# Designing a minibinder for a RelE/StbE family toxin

Our target is a putative addiction module toxin of the RelE/StbE family, from Magnetofaba australis.

Target sequence: MIVKWLDSAIADLAEIRTYIAQDNPDAASMVADRIVQITDHLKDYPNIGKTSQISNARELVIAGIPYKLVYRVTSNTVEILTVFHTSRKPNP

Starting binder sequence: SKAKYEVIADIVENALDNPGDKEAVKDVAKLLAKVAKQAKNSEVKKLLDAMAKAMAELLDPKADKEAIKKRLRKLLKELLEAVAQ

The two are predicted to dock like this:
């Protein structure tokens, strides 16, 4: 399957990198790499996330960092919808 | 590397939080078996193989799911300890 990052998810990742980099630029890179690495597994194993309240969506909590990935599986594509910090209130 | 196995741990824990999602359990079992085939360390390979088998056991409707989850969390802890050395 192909992994596609929606524009909103790209913006989320950039915002996460910027927020963390204010205090620790190396940590910002490590967090971003971990998020991207977990999405690479979705190419072959699209169902490894748990079902979400969002219809036809799945979620992965990323242990060791307080972020959640939300994605949707279509016929040929895994779409990354959003990435957000689990201890902050999600912004609809 | 160690970061790879921390990502694997994330994926396993997500599946254990919803063991009734058969598609998730199937995919995680397949992922664990694939990672086991690629592992160079024999202890790591054995732990990953055991985890793949235990994950697949969750698909059996007669299985004691709580016992299997407890065993999987123990195996995962052992895996992370083995790769930390």

Every structure and binding effect we discuss is a computational prediction, not a measurement.

## The flanks of the site: target Val61, Tyr45 and Asn47

We begin with a change to the binder, N14M, and the predicted outcome for binding is a steep decline. Asn14, on the binder's first helix, rests against target Leu60 and hydrogen-bonds to the backbone of Val61. Methionine has no amide to make that bond, which may be the trouble, but the mutant has no reliable placement on the target for us to inspect.

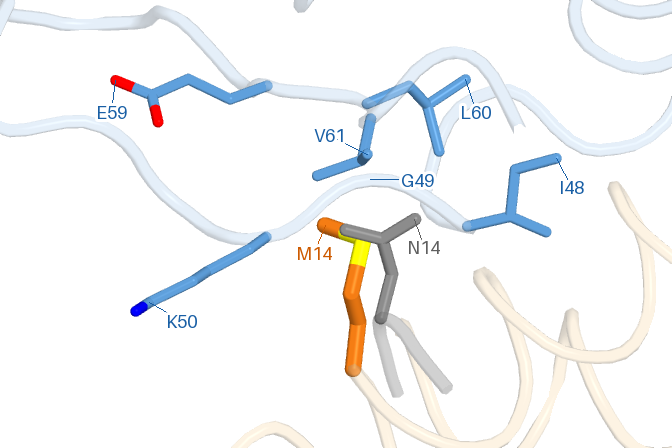
N14M near target Leu60 and Val61, with the old side chain in gray, the new one in orange and target residues in blue. Dashes in these pictures mark polar contacts in a single prediction; a bond that most other predictions lack is treated as absent in the text.

As a result of K30V, on the binder's second helix, predicted affinity decreases sharply. Lys30 lies against target Tyr45, whereas the mutant finds no convincing position. Valine is short and branches close to the backbone, so it may both lack the reach of lysine and sit less comfortably in a helix.

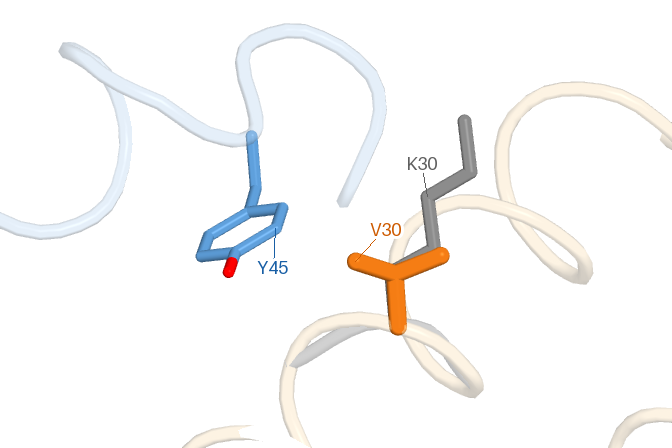
K30V beside target Tyr45, with the mutant laid onto the earlier design's pose.

Next, A24F: a probable impairment of binding, and a large one. Ala24, on the second helix, only grazes target Asn47, Gly49 and Arg58. That might look like room to grow, yet with phenylalanine the modelled complex becomes uncertain. Perhaps the gap is too small for a rigid ring.

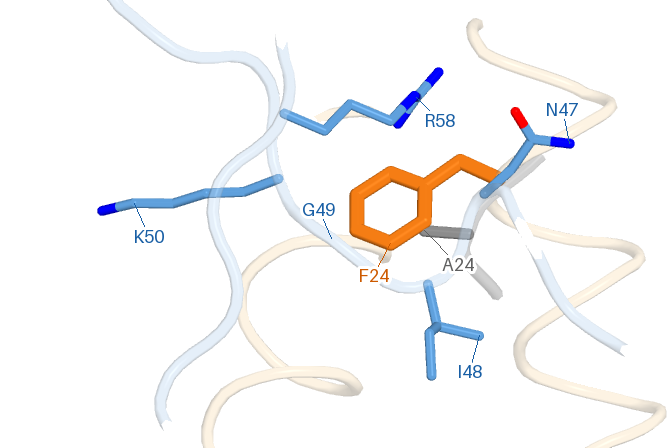
A24F with target Asn47, Gly49 and Arg58.

## Target Arg34 and the central contacts

The predicted binding outcome for E6M, compared with the running best, still our starting design, is a gain. Glu6, on the first helix, forms a salt bridge with target Arg34, and Met6 lies against that same arginine. Remember that arginine has a hydrocarbon stem as well as a charged tip. With binder Asp10 already pairing with the charge, a nonpolar neighbor may be worth more than another acid. We carry E6M forward.

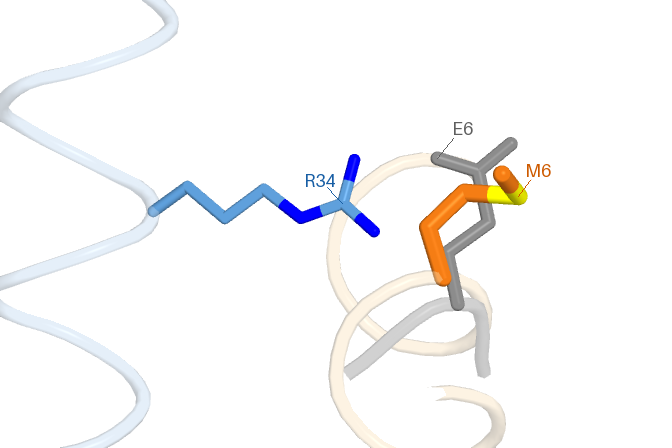
E6M beside target Arg34.

For the D27N mutant, the interface is predicted to bind much worse. Asp27, on the second helix, touches target Tyr45 and Asn47 and hydrogen-bonds to both the backbone and side chain of Asn47. Asparagine keeps the shape but drops the charge and swaps an acceptor oxygen for a donor group. That could upset the bonding, though we have no dependable complex in which to check.

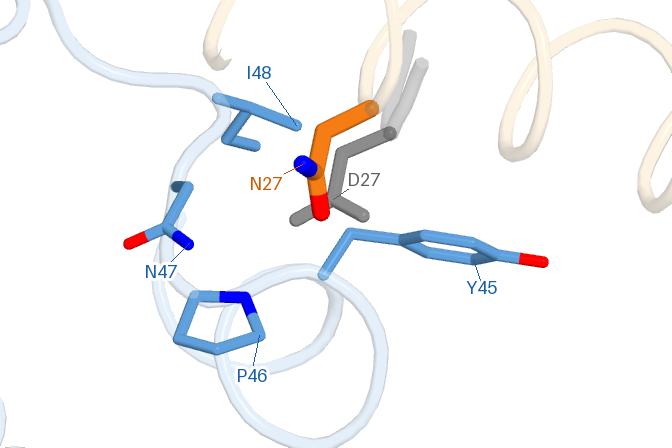
D27N with target Tyr45, Pro46, Asn47 and Ile48.

Per the model, binding after N14H moves downward relative to the running best. His14 still meets target Leu60, but the contact and backbone hydrogen bond with Val61 are gone, and binder Asp10 loses touch with Ile62. Together with the methionine result, this suggests that the position needs a compact amide to engage the target's strand.

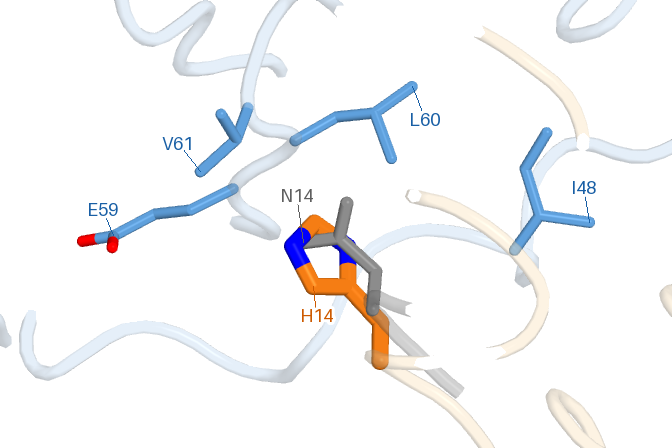
N14H with target Leu60 and Val61.

Now we make the substitution K30I, and the computed outcome is a severe decline. The original lysine leans on target Tyr45, while this mutant cannot be placed with any certainty. Isoleucine is longer than valine but branches in the same place, so added hydrophobicity seems a poor exchange for a flexible, charged, helix-friendly residue.

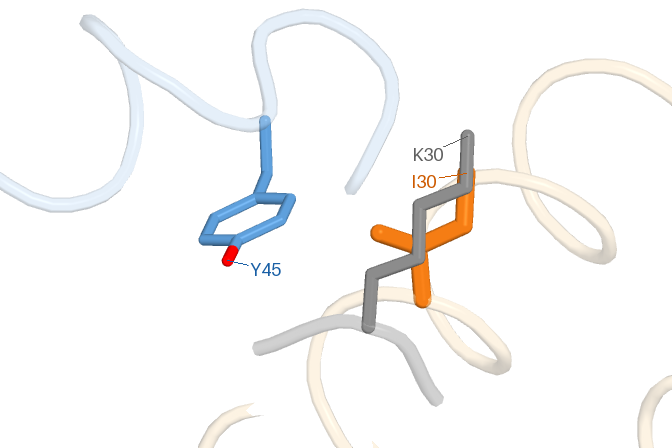
K30I beside target Tyr45.

With V7A and D27M together, predicted affinity holds about steady. On the first helix, Val7 touches target Arg34 and Ile38, while Ala7 touches Gln37 and Ile38. Met27 gives up the aspartate's hydrogen bonds but lies along Tyr45, Pro46 and Asn47, and binder Glu23 picks up a hydrogen bond to Asn47. Among other shifts, binder Lys30 leaves Tyr45, so that contact alone is unlikely to explain the valine and isoleucine results.

We cannot separate these substitutions, but a charge at position 27 is apparently dispensable here, perhaps because broader nonpolar contact compensates. Neither is kept.

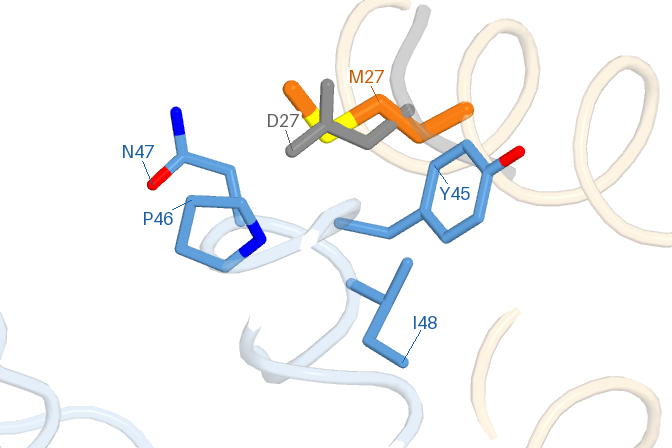
D27M with target Tyr45, Pro46, Asn47 and Ile48.

Then I11L: a probable large impairment of binding. Ile11, on the first helix, nestles among target Ile38, His41 and Ile48. Leucine has the same atoms with the branch moved outward, yet it yields no trustworthy complex. I would infer that this hydrophobic spot is sensitive to shape.

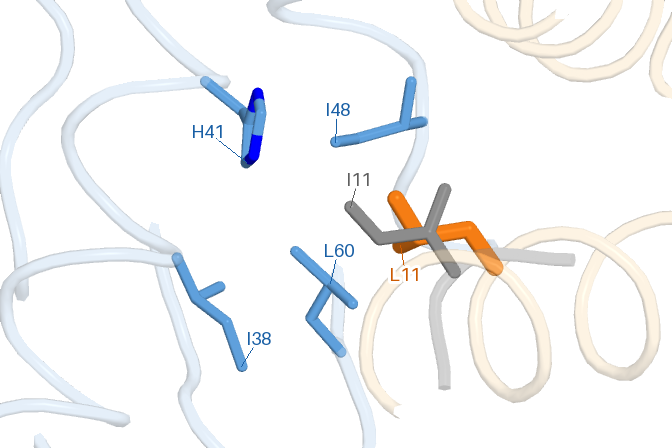
I11L among target Ile38, His41, Ile48 and Leu60.

The modelled outcome for D27V, against the running best, is a loss. The binder adopts a different pose, with Val27 touching target Ile2 instead of Tyr45 and Asn47. Valine offers neither the hydrogen bonds of aspartate nor the reach of methionine, which may be why the original arrangement gives way.

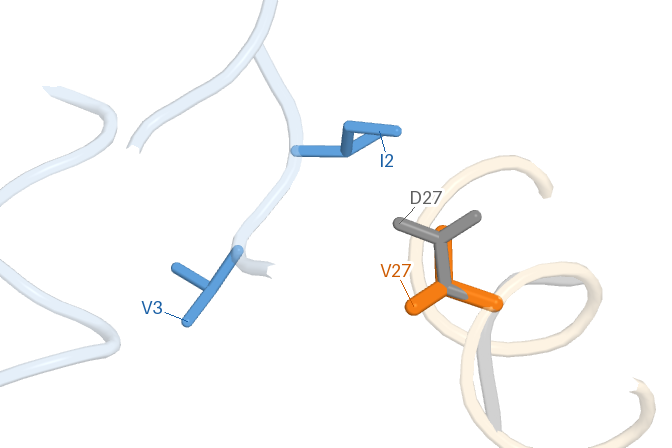
D27V near target Ile2 and Val3, with the old binder laid onto the new pose.

## The binder's loop and first helix

The D21L mutant is expected to bind far worse. Asp21, in the loop between the binder's first and second helices, forms a salt bridge with target Arg58. With leucine, the binder has no clear position on the target. A side chain that can neither pair with a charge nor hydrogen-bond is plausibly a poor match for this polar edge.

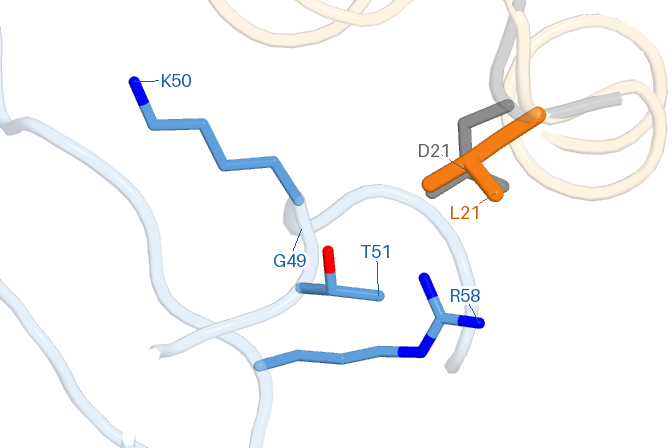
D21L with target Lys50, Thr51 and Arg58.

According to the model, binding after A3M moves strongly upward from the running best. Ala3, near the start of the first helix, just brushes target Gln37. Met3 reaches Met30 and Arg34, although binder Asp10 loses its close fit against Ala63. The long, flexible side chain probably covers nonpolar surface that alanine leaves open. A3M joins E6M in the running best.

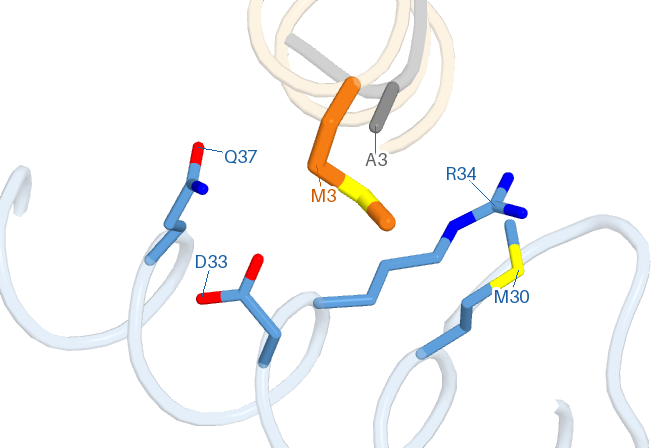
A3M with target Met30, Asp33, Arg34 and Gln37.

We change the binder by D10G, and the predicted outcome is a decline. Asp10, on the first helix, makes a salt bridge with target Arg34, contacts Ile38 and Ile62, and hydrogen-bonds to the backbone of Ala63. Glycine retains only a faint contact with Ala63. The effects spread: binder Leu31 gains Ile48, but Ile11 loses His41 and Asn14 loses its hold on Val61. So the aspartate seems to help seat the whole helix, which glycine may also make floppier.

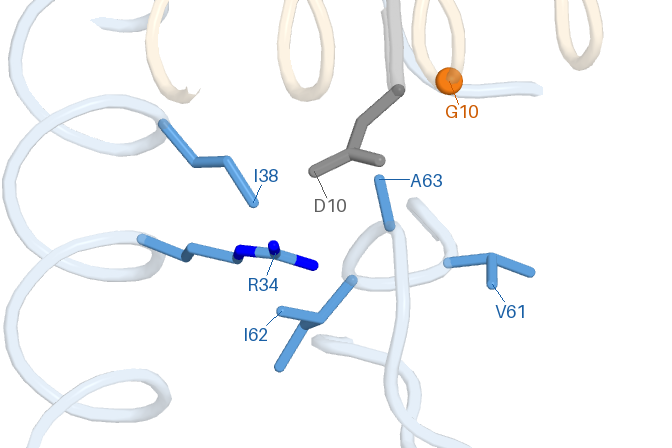
D10G with target Arg34, Ile38, Ile62 and Ala63.

As a result of D21E and V28T together, computed affinity increases. Glu21 trades the aspartate's salt bridge with target Arg58 for contact with Lys50 and Thr51, hydrogen-bonding to the backbone and side chain of Thr51. On the second helix, Val28 rests on Ile48, whereas Thr28 hardly reaches it. Meanwhile binder Glu13 gains contact with Ala63, and Asp27 loses its bond to the Asn47 side chain.

The longer acid's new bonds are a tempting explanation, but neither substitution is tested alone, so the credit belongs to the pair. Both go forward.

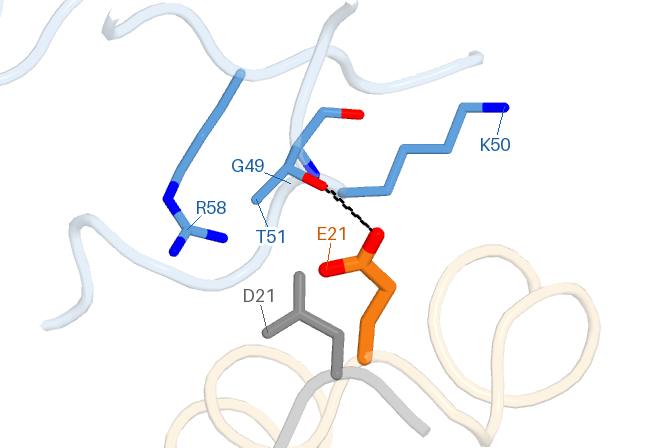
D21E with target Lys50, Thr51 and Arg58.

## Charged positions facing target Asp44 and Arg34

K34R, on the binder's second helix: a probable wash for binding. Lysine and arginine each form a salt bridge with target Asp44 and lie against Tyr45. Either long, positive side chain appears to do the job, and the running best keeps Lys34.

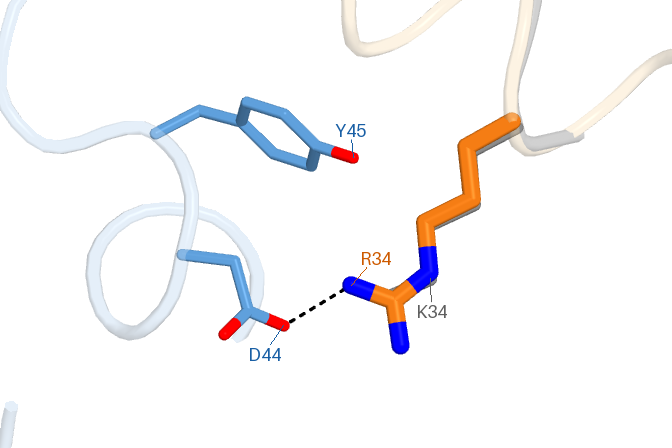
K34R with target Asp44 and Tyr45.

The predicted binding outcome for D10F, relative to the running best, is a heavy loss. Phe10 contacts target Ile38, Val61, Ile62 and Ala63, but forfeits the salt bridge to Arg34 and the hydrogen bonds that Asp10 now makes to the backbone of Ala63 and Gly64. Binder Met6 also comes away from Arg34, and Glu13 from Ala63. Since glycine and phenylalanine both fall short, the polar anchoring probably matters more than filling space.

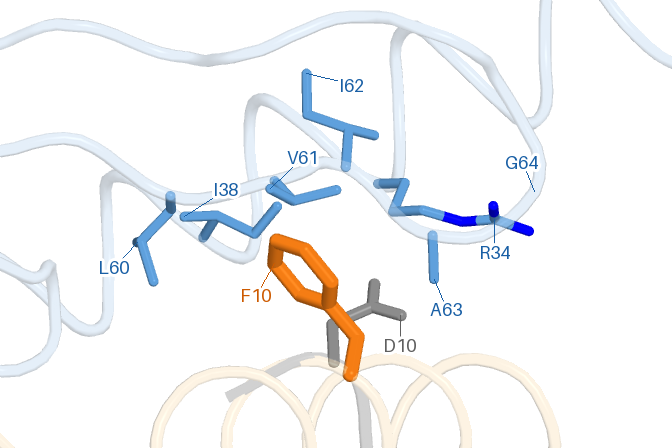
D10F with target Arg34, Ile38 and the stretch from Leu60 to Gly64.

## What this target wants

The best design overall carries A3M, E6M, D21E and V28T. It is predicted to bind far better than the starting design, with a confidently modelled interface.

Final binder sequence: SKMKYMVIADIVENALDNPGEKEAVKDTAKLLAKVAKQAKNSEVKKLLDAMAKAMAELLDPKADKEAIKKRLRKLLKELLEAVAQ

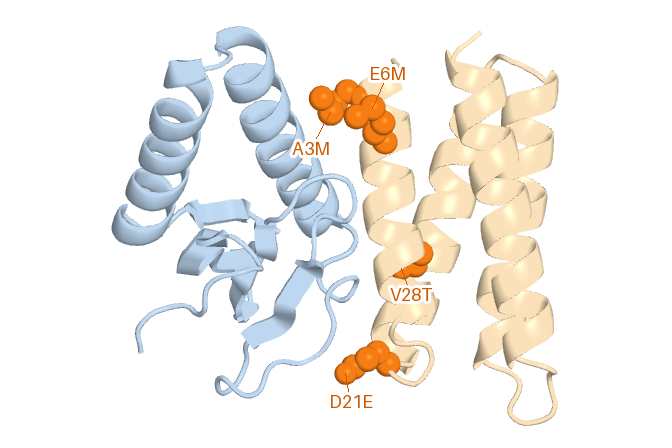
The whole final complex, with the target in pale blue, the binder in pale orange and side chains that differ from the start as orange spheres.

On the binder's first helix, the predictions favor long, flexible, nonpolar side chains at positions 3 and 6, covering target Met30 and Arg34. They favor keeping Asp10 for Arg34 and the backbone at Ala63 and Gly64, Ile11 against His41 and Ile48, and Asn14 for the backbone of Val61.

In the binder's loop, they favor an acid at position 21, with glutamate reaching target Thr51 and scoring its gain only in the company of Thr28. On the second helix, they favor a small residue at 24, aspartate at 27 for target Asn47, lysine at 30 beside Tyr45, and lysine or arginine at 34 for Asp44. Methionine at 27 is tolerated, at least alongside Ala7.

The predictions argue against nonpolar replacements at binder positions 10, 14 and 21, an aromatic ring at 24, valine at 27, and valine or isoleucine at 30. Even the conservative-looking I11L and D27N are disfavored. In these models, added hydrophobic contact pays off around target Met30 and Arg34, while the center of the site asks for precise shape and well-placed hydrogen bonds.